Student: The target is an HPt domain-containing protein from Bacteroidota, possibly just one domain of it, with this sequence: MSLIDLTFLQGFTKGDNAKMKKYISMFLDIAPKSITDMEAMNQEKRYDELKVVAHSLKPQVSYMGIKHLETNIKEIELFAGSKTNTEQLAEKIAYFKTECTKACEELSSAASKL

The starting binder is an antibody Fv with these chains: VH: EVQLVESGGGLVQPGKSLKLSCEASGFTFSSYNMHWVRQAPGRGLESVAYIYAMSAQTKYADAVKGRFTVSRDNAKNLLFLQMNILKSEDTAMYYCARNLYAFDYWGQGTMVTVSS VL: DIQMTQSPSSLPASLGDRVTINCQASQDVDFFLNWYQQKPGKAPKLLIYYADNLADGVPSRFSGSGSGRDSSFTISSLESEDIGSYYCQQNFGIPATFGPGTKLEIK

Backbone model:
């Protein structure tokens, strides 16, 4: 059972493994910082900034095929942007952190086999 | 403010060992890939050891593979380079650098001289 | 590994000159190419990332261009503080590798 699906990325890069490795590598580099930023922004109630980070993560999660995080990140963006249900954000960000970390381990493994 | 401070350099004899440290502050250390980049006197830049943030995977330049070990302690914001079986060609300024899109912050370096 | 070359290796120039440094990669690196300045006795400093983006706090007289295998770095009007060495670096492949450097000197 895989947490990732590289079908989109394979189509986007036309099967170019070097480019696939690079785009996976970019996500692996960005994800830890984005998670840390979302945690800090939520704790400091900087919701407009949190919305921007979540918004930028939406297509990245989709490109890596991490389907179970698509709704999660969409909700983080929505709640931050509307400033509603903000008491739920810590839990949603923690879920993103846990599941994104697992997905990144699979992405790293998949990239090493290209 | 982002700061990277290297330490542990010095004069050592060939065949001996030395451990470098880099203390990071002003940013979330655990979120960044970290590199050791060296520069021999009058020469160019060479990235010699890398440690990734997410996977903790390490990579090494061929010239140091099997002799150098990079590691990190995220709780203490420390990056390390264990250098074993030092050779005269390892003489260089050793920089600690963080990486996201590029090497956007560098320490000032610590000098390692390997001489008999 | 992806090898990087630079030309020229040494570049004497006068204040106010437009100077250009070229960089070539051994394979297509797309736009994943960066430029660094190293002043004598100092650590390197990032100037340009992703071929043509100015790093924070870098004066607008610096610019970069190119993609694929060929890129260039330009100082539109040389100032005395620009003396030092300039390095290109590819961040497409692993390991990241640097060009051999270009030493910029005032005539």
């Amino acid at each position: 059972m895989s947490l990732i699906d590289l079908t989109f990325l394979q189509g986007f890069t036309k099967g170019d493994n070097a480019k696939m490795k690079k785009y996976i590598s970019m996500f692996l580099d960005i994800a830890p910082k984005s998670i840390t930023d979302m945690e800090a922004m939520n704790q400091e109630k900087r919701y407009d900034e949190l919305k921007v980070v979540a918004h930028s993560l939406k297509p990245q999660v989709s490109y890596m095929g991490i389907k179970h995080l698509e709704t999660n990140i969409k909700e983080i963006e929505l709640f931050a942007g509307s400033k509603t249900n903000t008491e739920q954000l810590a839990e949603k960000i923690a879920y993103f952190k846990t599941e994104c970390t697992k997905a990144c381990e699979e992405l790293s493994s998949a990239a090493s086999k290209l | 403010e982002v700061q990277l401070v290297e330490s542990g350099g010095g004069l050592v004899q060939p065949g001996k060992s030395l451990k470098l440290s880099c203390e990071a502050s002003g940013f979330t250390f655990s979120s960044y890939n970290m590199h050791w980049v060296r520069q021999a006197p009058g020469r160019g830049l060479e990235s010699v050891a890398y440690i990734y943030a997410m996977s903790a995977q390490t990579k090494y330049a061929d010239a140091v593979k099997g002799r150098f070990t990079v590691s990190r302690d995220n709780a203490k914001n420390l990056l390390f380079l264990q250098m074993n079986i030092l050779k005269s060609e390892d003489t260089a300024m050793y920089y600690c650098a963080r990486n996201l899109y590029a090497f956007d912050y560098w320490g000032q370096g610590t000098m390692v001289t390997v001489s008999s | 590994d992806i090898q990087m070359t630079q030309s020229p290796s040494s570049l004497p120039a006068s204040l106010g000159d437009r100077v250009t440094i070229n960089c070539q990669a051994s394979q297509d690196v797309d736009f994943f190419l960066n430029w660094y300045q190293q002043k004598p006795g100092k650590a390197p400093k990032l100037l340009i990332y992703y071929a043509d983006n100015l790093a924070d706090g870098v004066p607008s007289r610096f610019s970069g261009s190119g993609s694929g295998r060929d890129s260039s770095f330009t100082i539109s009007s040389l100032e005395s503080e620009d003396i030092g060495s300039y390095y290109c670096q590819q961040n497409f492949g692993i390991p990241a590798t640097f060009g051999p450097g270009t030493k910029l000197e005032i005539k």

Where do they meet?

Tutor: On a helical surface of the target. Every structure and binding effect we discuss is computed, not measured in a laboratory. H: and L: mark the antibody's heavy and light chains, and target residues have no prefix. Numbering runs sequentially along each chain rather than following an antibody scheme.

In the starting model, the heavy-chain loops cover the stretch from Asp29 to Thr36 and reach Cys104. The light chain lies against Ala18, Lys19, Lys22 and Met26. Each mutant is compared with the working design, meaning the best one so far.

Student: What does H:Leu100→Pro do in CDR-H3?

Tutor: It is predicted to diminish binding. The leucine rests against Asp29, Ile30 and Lys33, whereas the proline mutant cannot be placed reliably on the target. Proline has less reach, restricts the backbone and lacks an amide hydrogen, so it may both remove packing and distort the loop. The leucine stays.

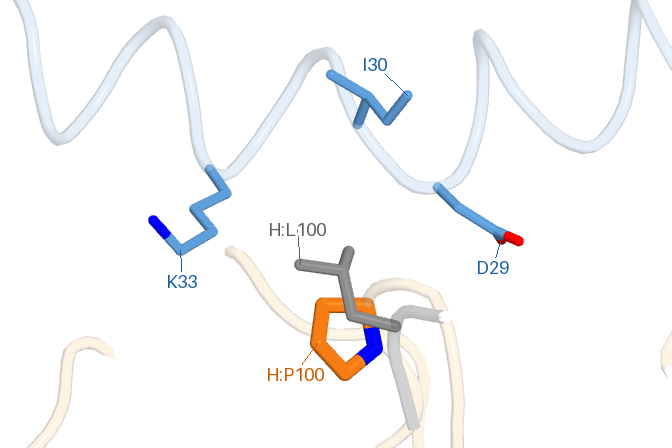
H:Leu100→Pro is shown with the old side chain in gray, the new one in orange, and target residues Asp29, Ile30 and Lys33 in blue. Only one of the repeated predictions is pictured each time, with dashes for its possible hydrogen bonds; the discussion ignores those that don't recur across predictions.

Student: And H:Asn33→Ser, in CDR-H1?

Tutor: This substitution is predicted to boost binding. Both residues hydrogen-bond to Asp29, so the differences lie nearby. H:Tyr52 gains a hydrogen bond to Ser25 and settles against Ser25 and Leu28. Meanwhile H:Ser31 loses its hydrogen bond to the Pro32 backbone and its contact with Lys33, and H:Leu100 loses touch with Ile30.

Perhaps the shorter serine holds Asp29 while letting the antibody sit a little differently, with the gains outweighing the losses. H:Ser33 enters the working design.

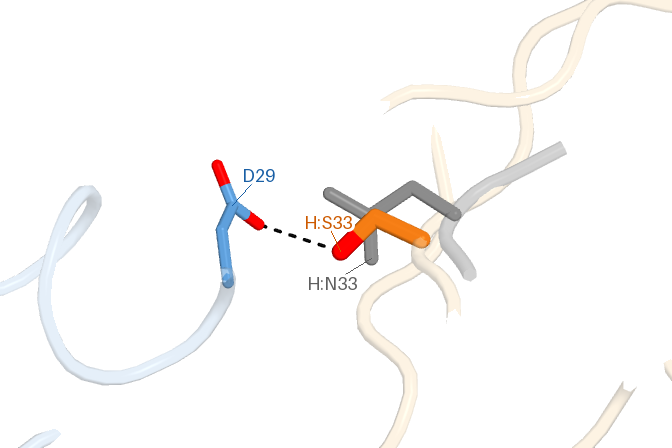
H:Asn33→Ser is shown beside target Asp29.

Student: How does H:Met54→Leu fare in CDR-H2?

Tutor: Predicted binding is essentially unchanged. Methionine lies among Ala31, Pro32, Thr101 and Cys104, and leucine keeps only Pro32 and Cys104. This largely nonpolar patch seems to accept another hydrophobic side chain of similar size, even with less extensive contact. With nothing gained, the working design keeps methionine.

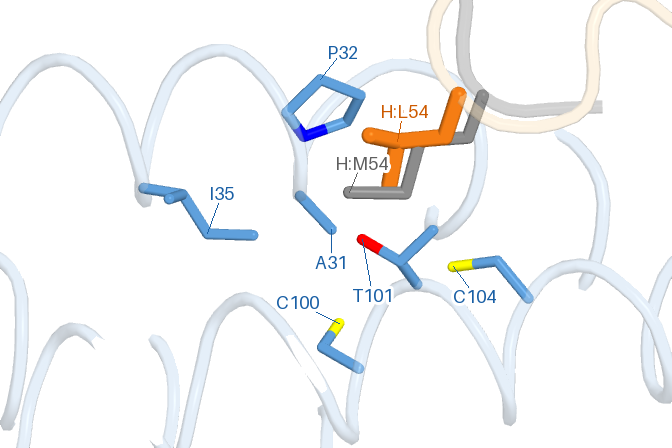
H:Met54→Leu appears among target Ala31, Pro32, Ile35, Cys100, Thr101 and Cys104.

Student: What about H:Asn99→Arg in CDR-H3?

Tutor: Binding is predicted to diminish sharply. The asparagine hydrogen-bonds to Asp29, but with arginine no dependable bound arrangement emerges. Although a positive charge might seem suited to an aspartate, arginine is much longer and may not fit the space. The asparagine is retained.

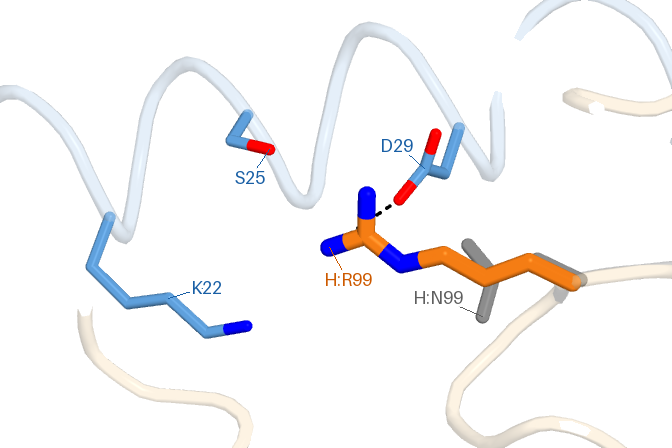
H:Asn99→Arg is drawn with target Lys22, Ser25 and Asp29.

Student: Back in CDR-H1, what happens with H:Ser31→Asp?

Tutor: That mutant is predicted to diminish binding. Serine touches Pro32 and hydrogen-bonds to Thr36. Aspartate keeps both interactions and adds packing against Lys33 and Thr36, while H:Thr28 loses its contact with Thr36.

The added contacts do not make a better interface. One possible reason is the cost of stripping water from a carboxylate that forms no salt bridge in return, even with Lys33 beside it. The working design stays as it is.

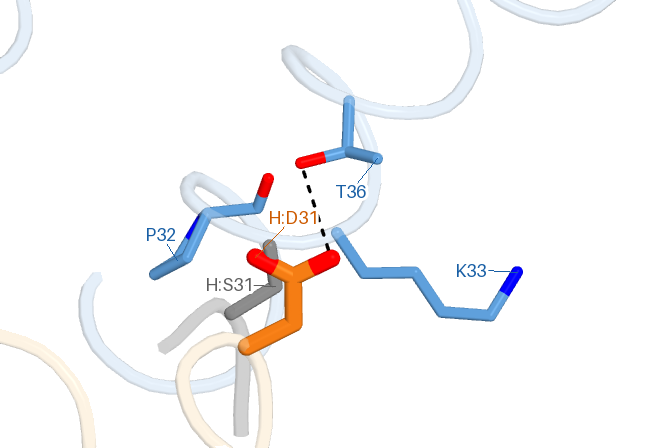
H:Ser31→Asp is shown with target Pro32, Lys33 and Thr36.

Student: What does L:Asn91→Asp do in CDR-L3?

Tutor: It is predicted to boost binding greatly. The backbone at this position already hydrogen-bonds to Lys22. Aspartate preserves that bond and adds a salt bridge to the same lysine. Since asparagine and aspartate are almost the same shape, the likely benefit is a complementary charge that needs no extra room. L:Asp91 is carried forward alongside H:Ser33.

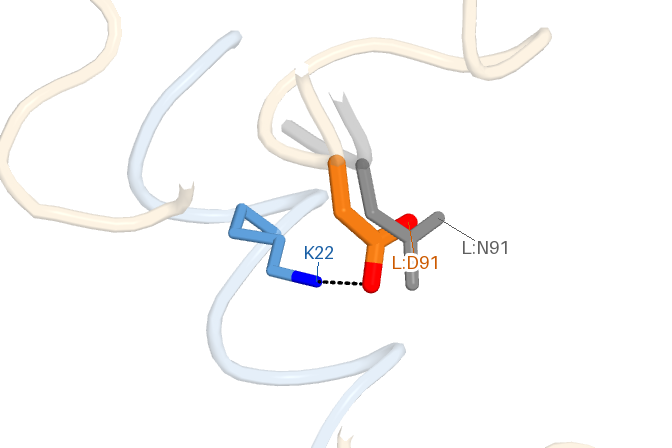
L:Asn91→Asp is shown beside target Lys22.

Student: And H:Ser31→Trp in CDR-H1?

Tutor: Here the prediction is greatly diminished binding. Serine has its contact with Pro32 and its hydrogen bond to Thr36, while the tryptophan mutant yields no trustworthy complex from which to read contacts. The bulky indole is probably too large for a position so near the target helix. The substitution is dropped.

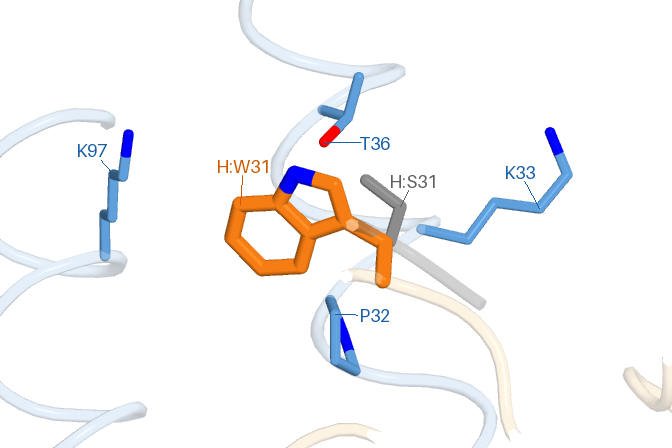
H:Ser31→Trp appears with target Pro32, Lys33, Thr36 and Lys97.

Student: What about H:Ser31→Gly at the same position?

Tutor: Glycine is predicted to boost binding. The serine's contacts with Pro32 and Thr36 give way to a hydrogen bond between the glycine backbone and the backbone of Lys33. Elsewhere, L:Tyr50 loses contact with Met26.

Having no side chain may let the loop move closer or adopt a more suitable backbone shape. A tight approach would also fit the results for aspartate and tryptophan, both larger than serine. H:Gly31 joins the working design.

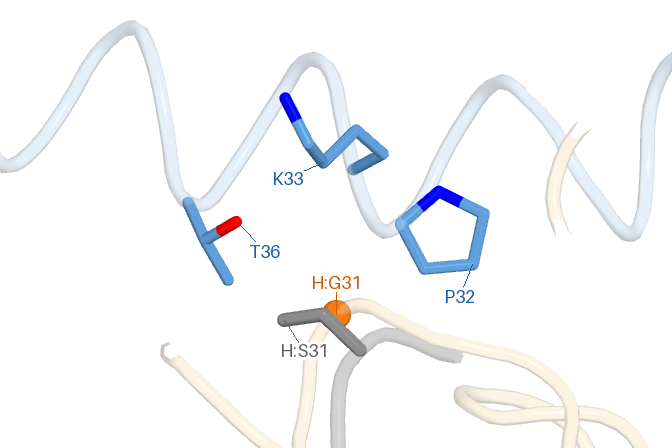
H:Ser31→Gly is drawn with target Pro32, Lys33 and Thr36.

Student: How does H:Asn99→Arg behave in this working design?

Tutor: Again it is predicted to diminish binding severely. The asparagine now only grazes Asp29. Arginine does form a salt bridge with Asp29, but it also brings its positive charge close to Lys22.

Repulsion from that lysine, which is the partner of L:Asp91, may combine with crowding to outweigh the new bridge. The poor result in both backgrounds suggests a mismatch with the site itself, so a charge has to be judged against all its neighbours. H:Asn99 stays.

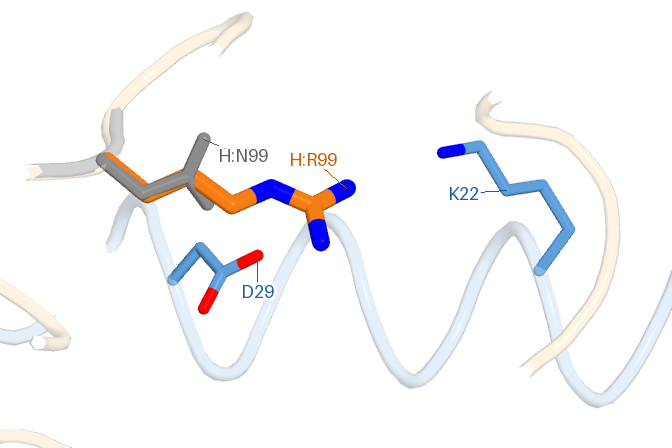
H:Asn99→Arg is shown with target Lys22 and Asp29.

Student: What comes of H:Met54→Ser in CDR-H2?

Tutor: Predicted binding diminishes steeply. In the working design, methionine nestles against Ala31, Pro32, Ile35, Cys100, Thr101 and Cys104, spanning two helical segments. The serine mutant has no well-defined position on the target.

Leucine is tolerated here in an earlier background, so the need appears to be for hydrophobic bulk, which a small polar serine cannot supply. The methionine is kept.

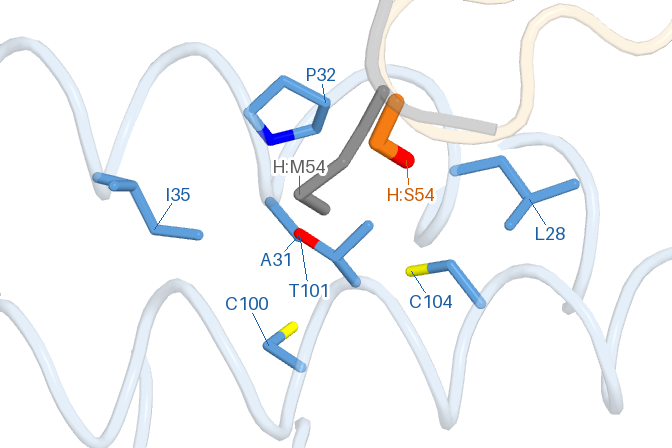
H:Met54→Ser is laid onto the earlier design's pose, with target Leu28, Ala31, Pro32, Ile35, Cys100, Thr101 and Cys104.

Student: And H:Ala56→Ser, further along that loop?

Tutor: A boost in binding is predicted. Alanine makes no consistent contact with the target, whereas serine hydrogen-bonds to Glu105 through both its backbone and its side chain. A hydroxyl is a good donor for a carboxylate and adds little bulk, so it plausibly fastens a part of the loop that was contributing little. The working design takes on H:Ser56.

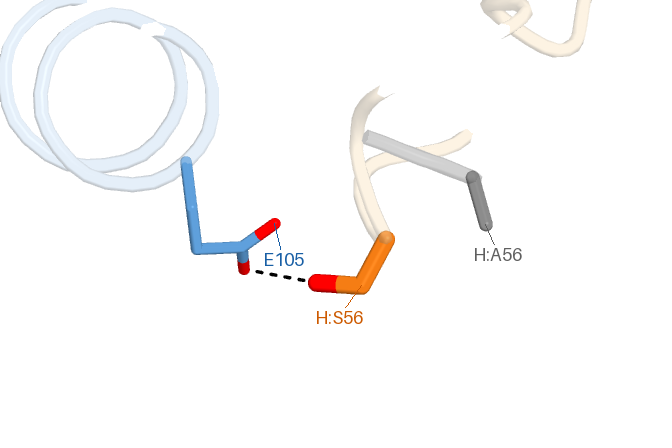
H:Ala56→Ser is shown beside target Glu105.

Student: What is the effect of H:Lys59→Phe, also in CDR-H2?

Tutor: Binding is predicted to stay about the same. Neither lysine nor phenylalanine engages the target in any lasting way, which is probably why exchanging a charge for an aromatic ring matters so little. The lysine remains.

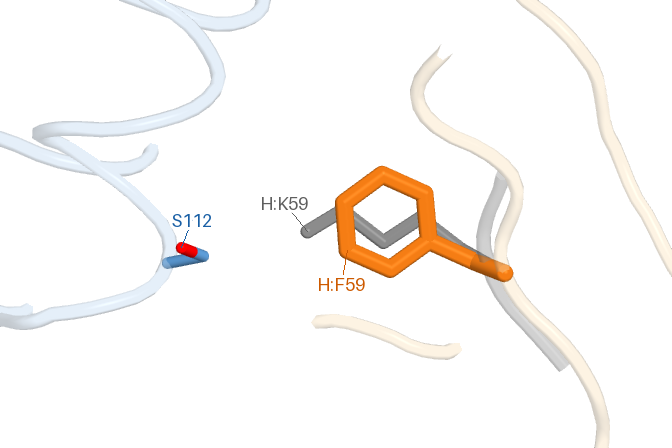
H:Lys59→Phe is drawn with target Ser112.

Student: What happens with L:Asp91→Asn, which restores the starting residue in CDR-L3?

Tutor: The reversal is predicted to diminish binding. The backbone hydrogen bond to Lys22 survives, but the salt bridge disappears. This supports the idea that the negative charge is what helps, and that it still matters after the later heavy-chain substitutions. The working design keeps L:Asp91.

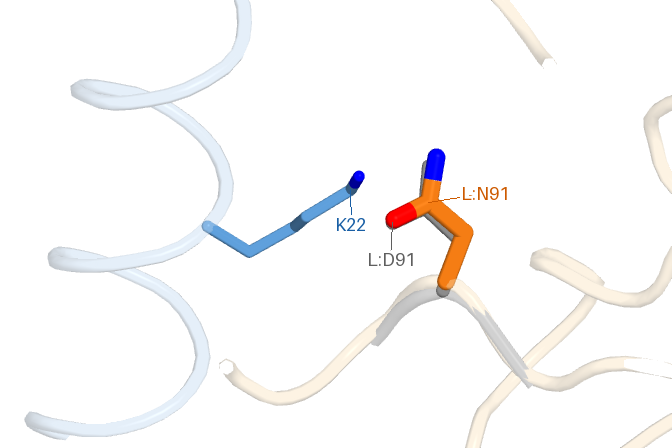
L:Asp91→Asn appears beside target Lys22.

Student: How about H:Tyr52→Gln in CDR-H2?

Tutor: Glutamine is predicted to diminish binding. Tyrosine hydrogen-bonds to Ser25 and lies against Leu28 and Asp29. Glutamine still touches Leu28 and hydrogen-bonds to its backbone, but gives up Ser25 and Asp29. Further along the loop, H:Ser55 loses its hydrogen bond to Ser108, and H:Ser56 loses its side-chain bond to Glu105.

The rigid ring may therefore help position the loop as well as supplying a packing surface, something a flexible glutamine does less well. The tyrosine stays.

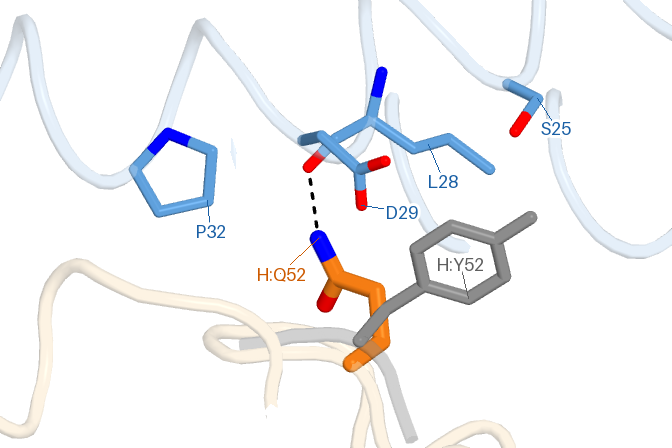
H:Tyr52→Gln is shown with target Ser25, Leu28, Asp29 and Pro32.

Student: And L:Phe92→Asp in CDR-L3?

Tutor: It is predicted to diminish binding greatly. Phenylalanine covers Ala18, Lys19 and Lys22, and the aspartate mutant cannot be modelled on the target with any certainty. The lysines might suggest an acidic partner, but they also have long hydrocarbon stems. Together with the alanine, these probably offer a surface better suited to a ring than to a short carboxylate. The phenylalanine is retained.

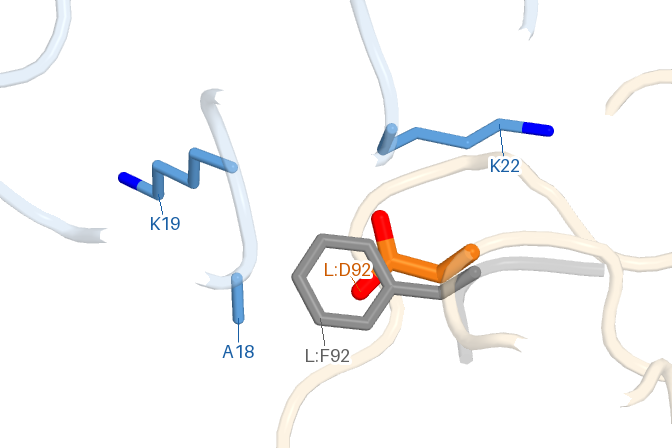
L:Phe92→Asp is laid onto the earlier design's pose, with target Ala18, Lys19 and Lys22.

Student: Which design comes out best overall?

Tutor: The one carrying H:Ser31→Gly/H:Asn33→Ser/H:Ala56→Ser/L:Asn91→Asp. Together these substitutions are predicted to boost binding greatly over the start, and the interface is modelled with confidence.

Its chains are: VH: EVQLVESGGGLVQPGKSLKLSCEASGFTFSGYSMHWVRQAPGRGLESVAYIYAMSSQTKYADAVKGRFTVSRDNAKNLLFLQMNILKSEDTAMYYCARNLYAFDYWGQGTMVTVSS VL: DIQMTQSPSSLPASLGDRVTINCQASQDVDFFLNWYQQKPGKAPKLLIYYADNLADGVPSRFSGSGSGRDSSFTISSLESEDIGSYYCQQDFGIPATFGPGTKLEIK

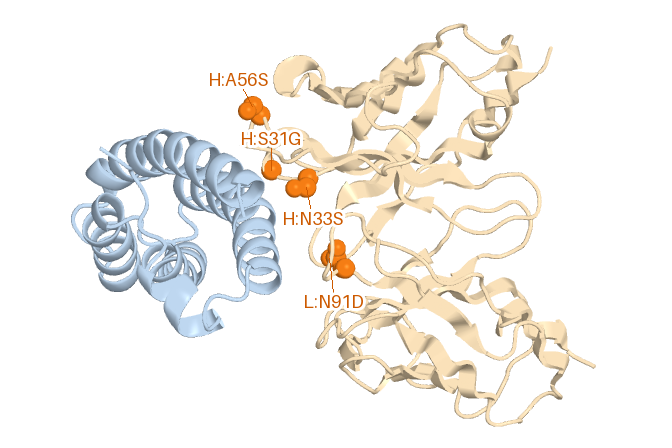
The whole final complex is shown with the target in pale blue, the binder in pale orange, and the side chains that differ from the start as orange spheres.

Student: So what does this target want from a binder?

Tutor: On the light chain, the predictions favor aspartate at L:91 to pair with Lys22, next to an aromatic ring at L:92 covering Ala18, Lys19 and Lys22. In CDR-H2, they favor tyrosine at H:52 against Ser25, Leu28 and Asp29, a sizeable hydrophobic residue such as methionine or leucine at H:54 against Pro32 and Cys104, and serine at H:56 for Glu105.

Around Asp29, they favor neutral hydrogen-bond donors, supplied in the final model by H:Ser33, H:Tyr50 and H:Asn99. Glycine suits H:31, where backbone meets backbone at Lys33, and leucine at H:100 packs against the same lysine.

They argue against aspartate or a bulky ring at H:31, arginine at H:99, proline at H:100, and trading the packing residues at H:52, H:54 or L:92 for smaller polar ones. An opposite charge nearby is not enough to justify a charged substitution. The one predicted to help here adds a salt bridge while preserving the shape and the contact already in place.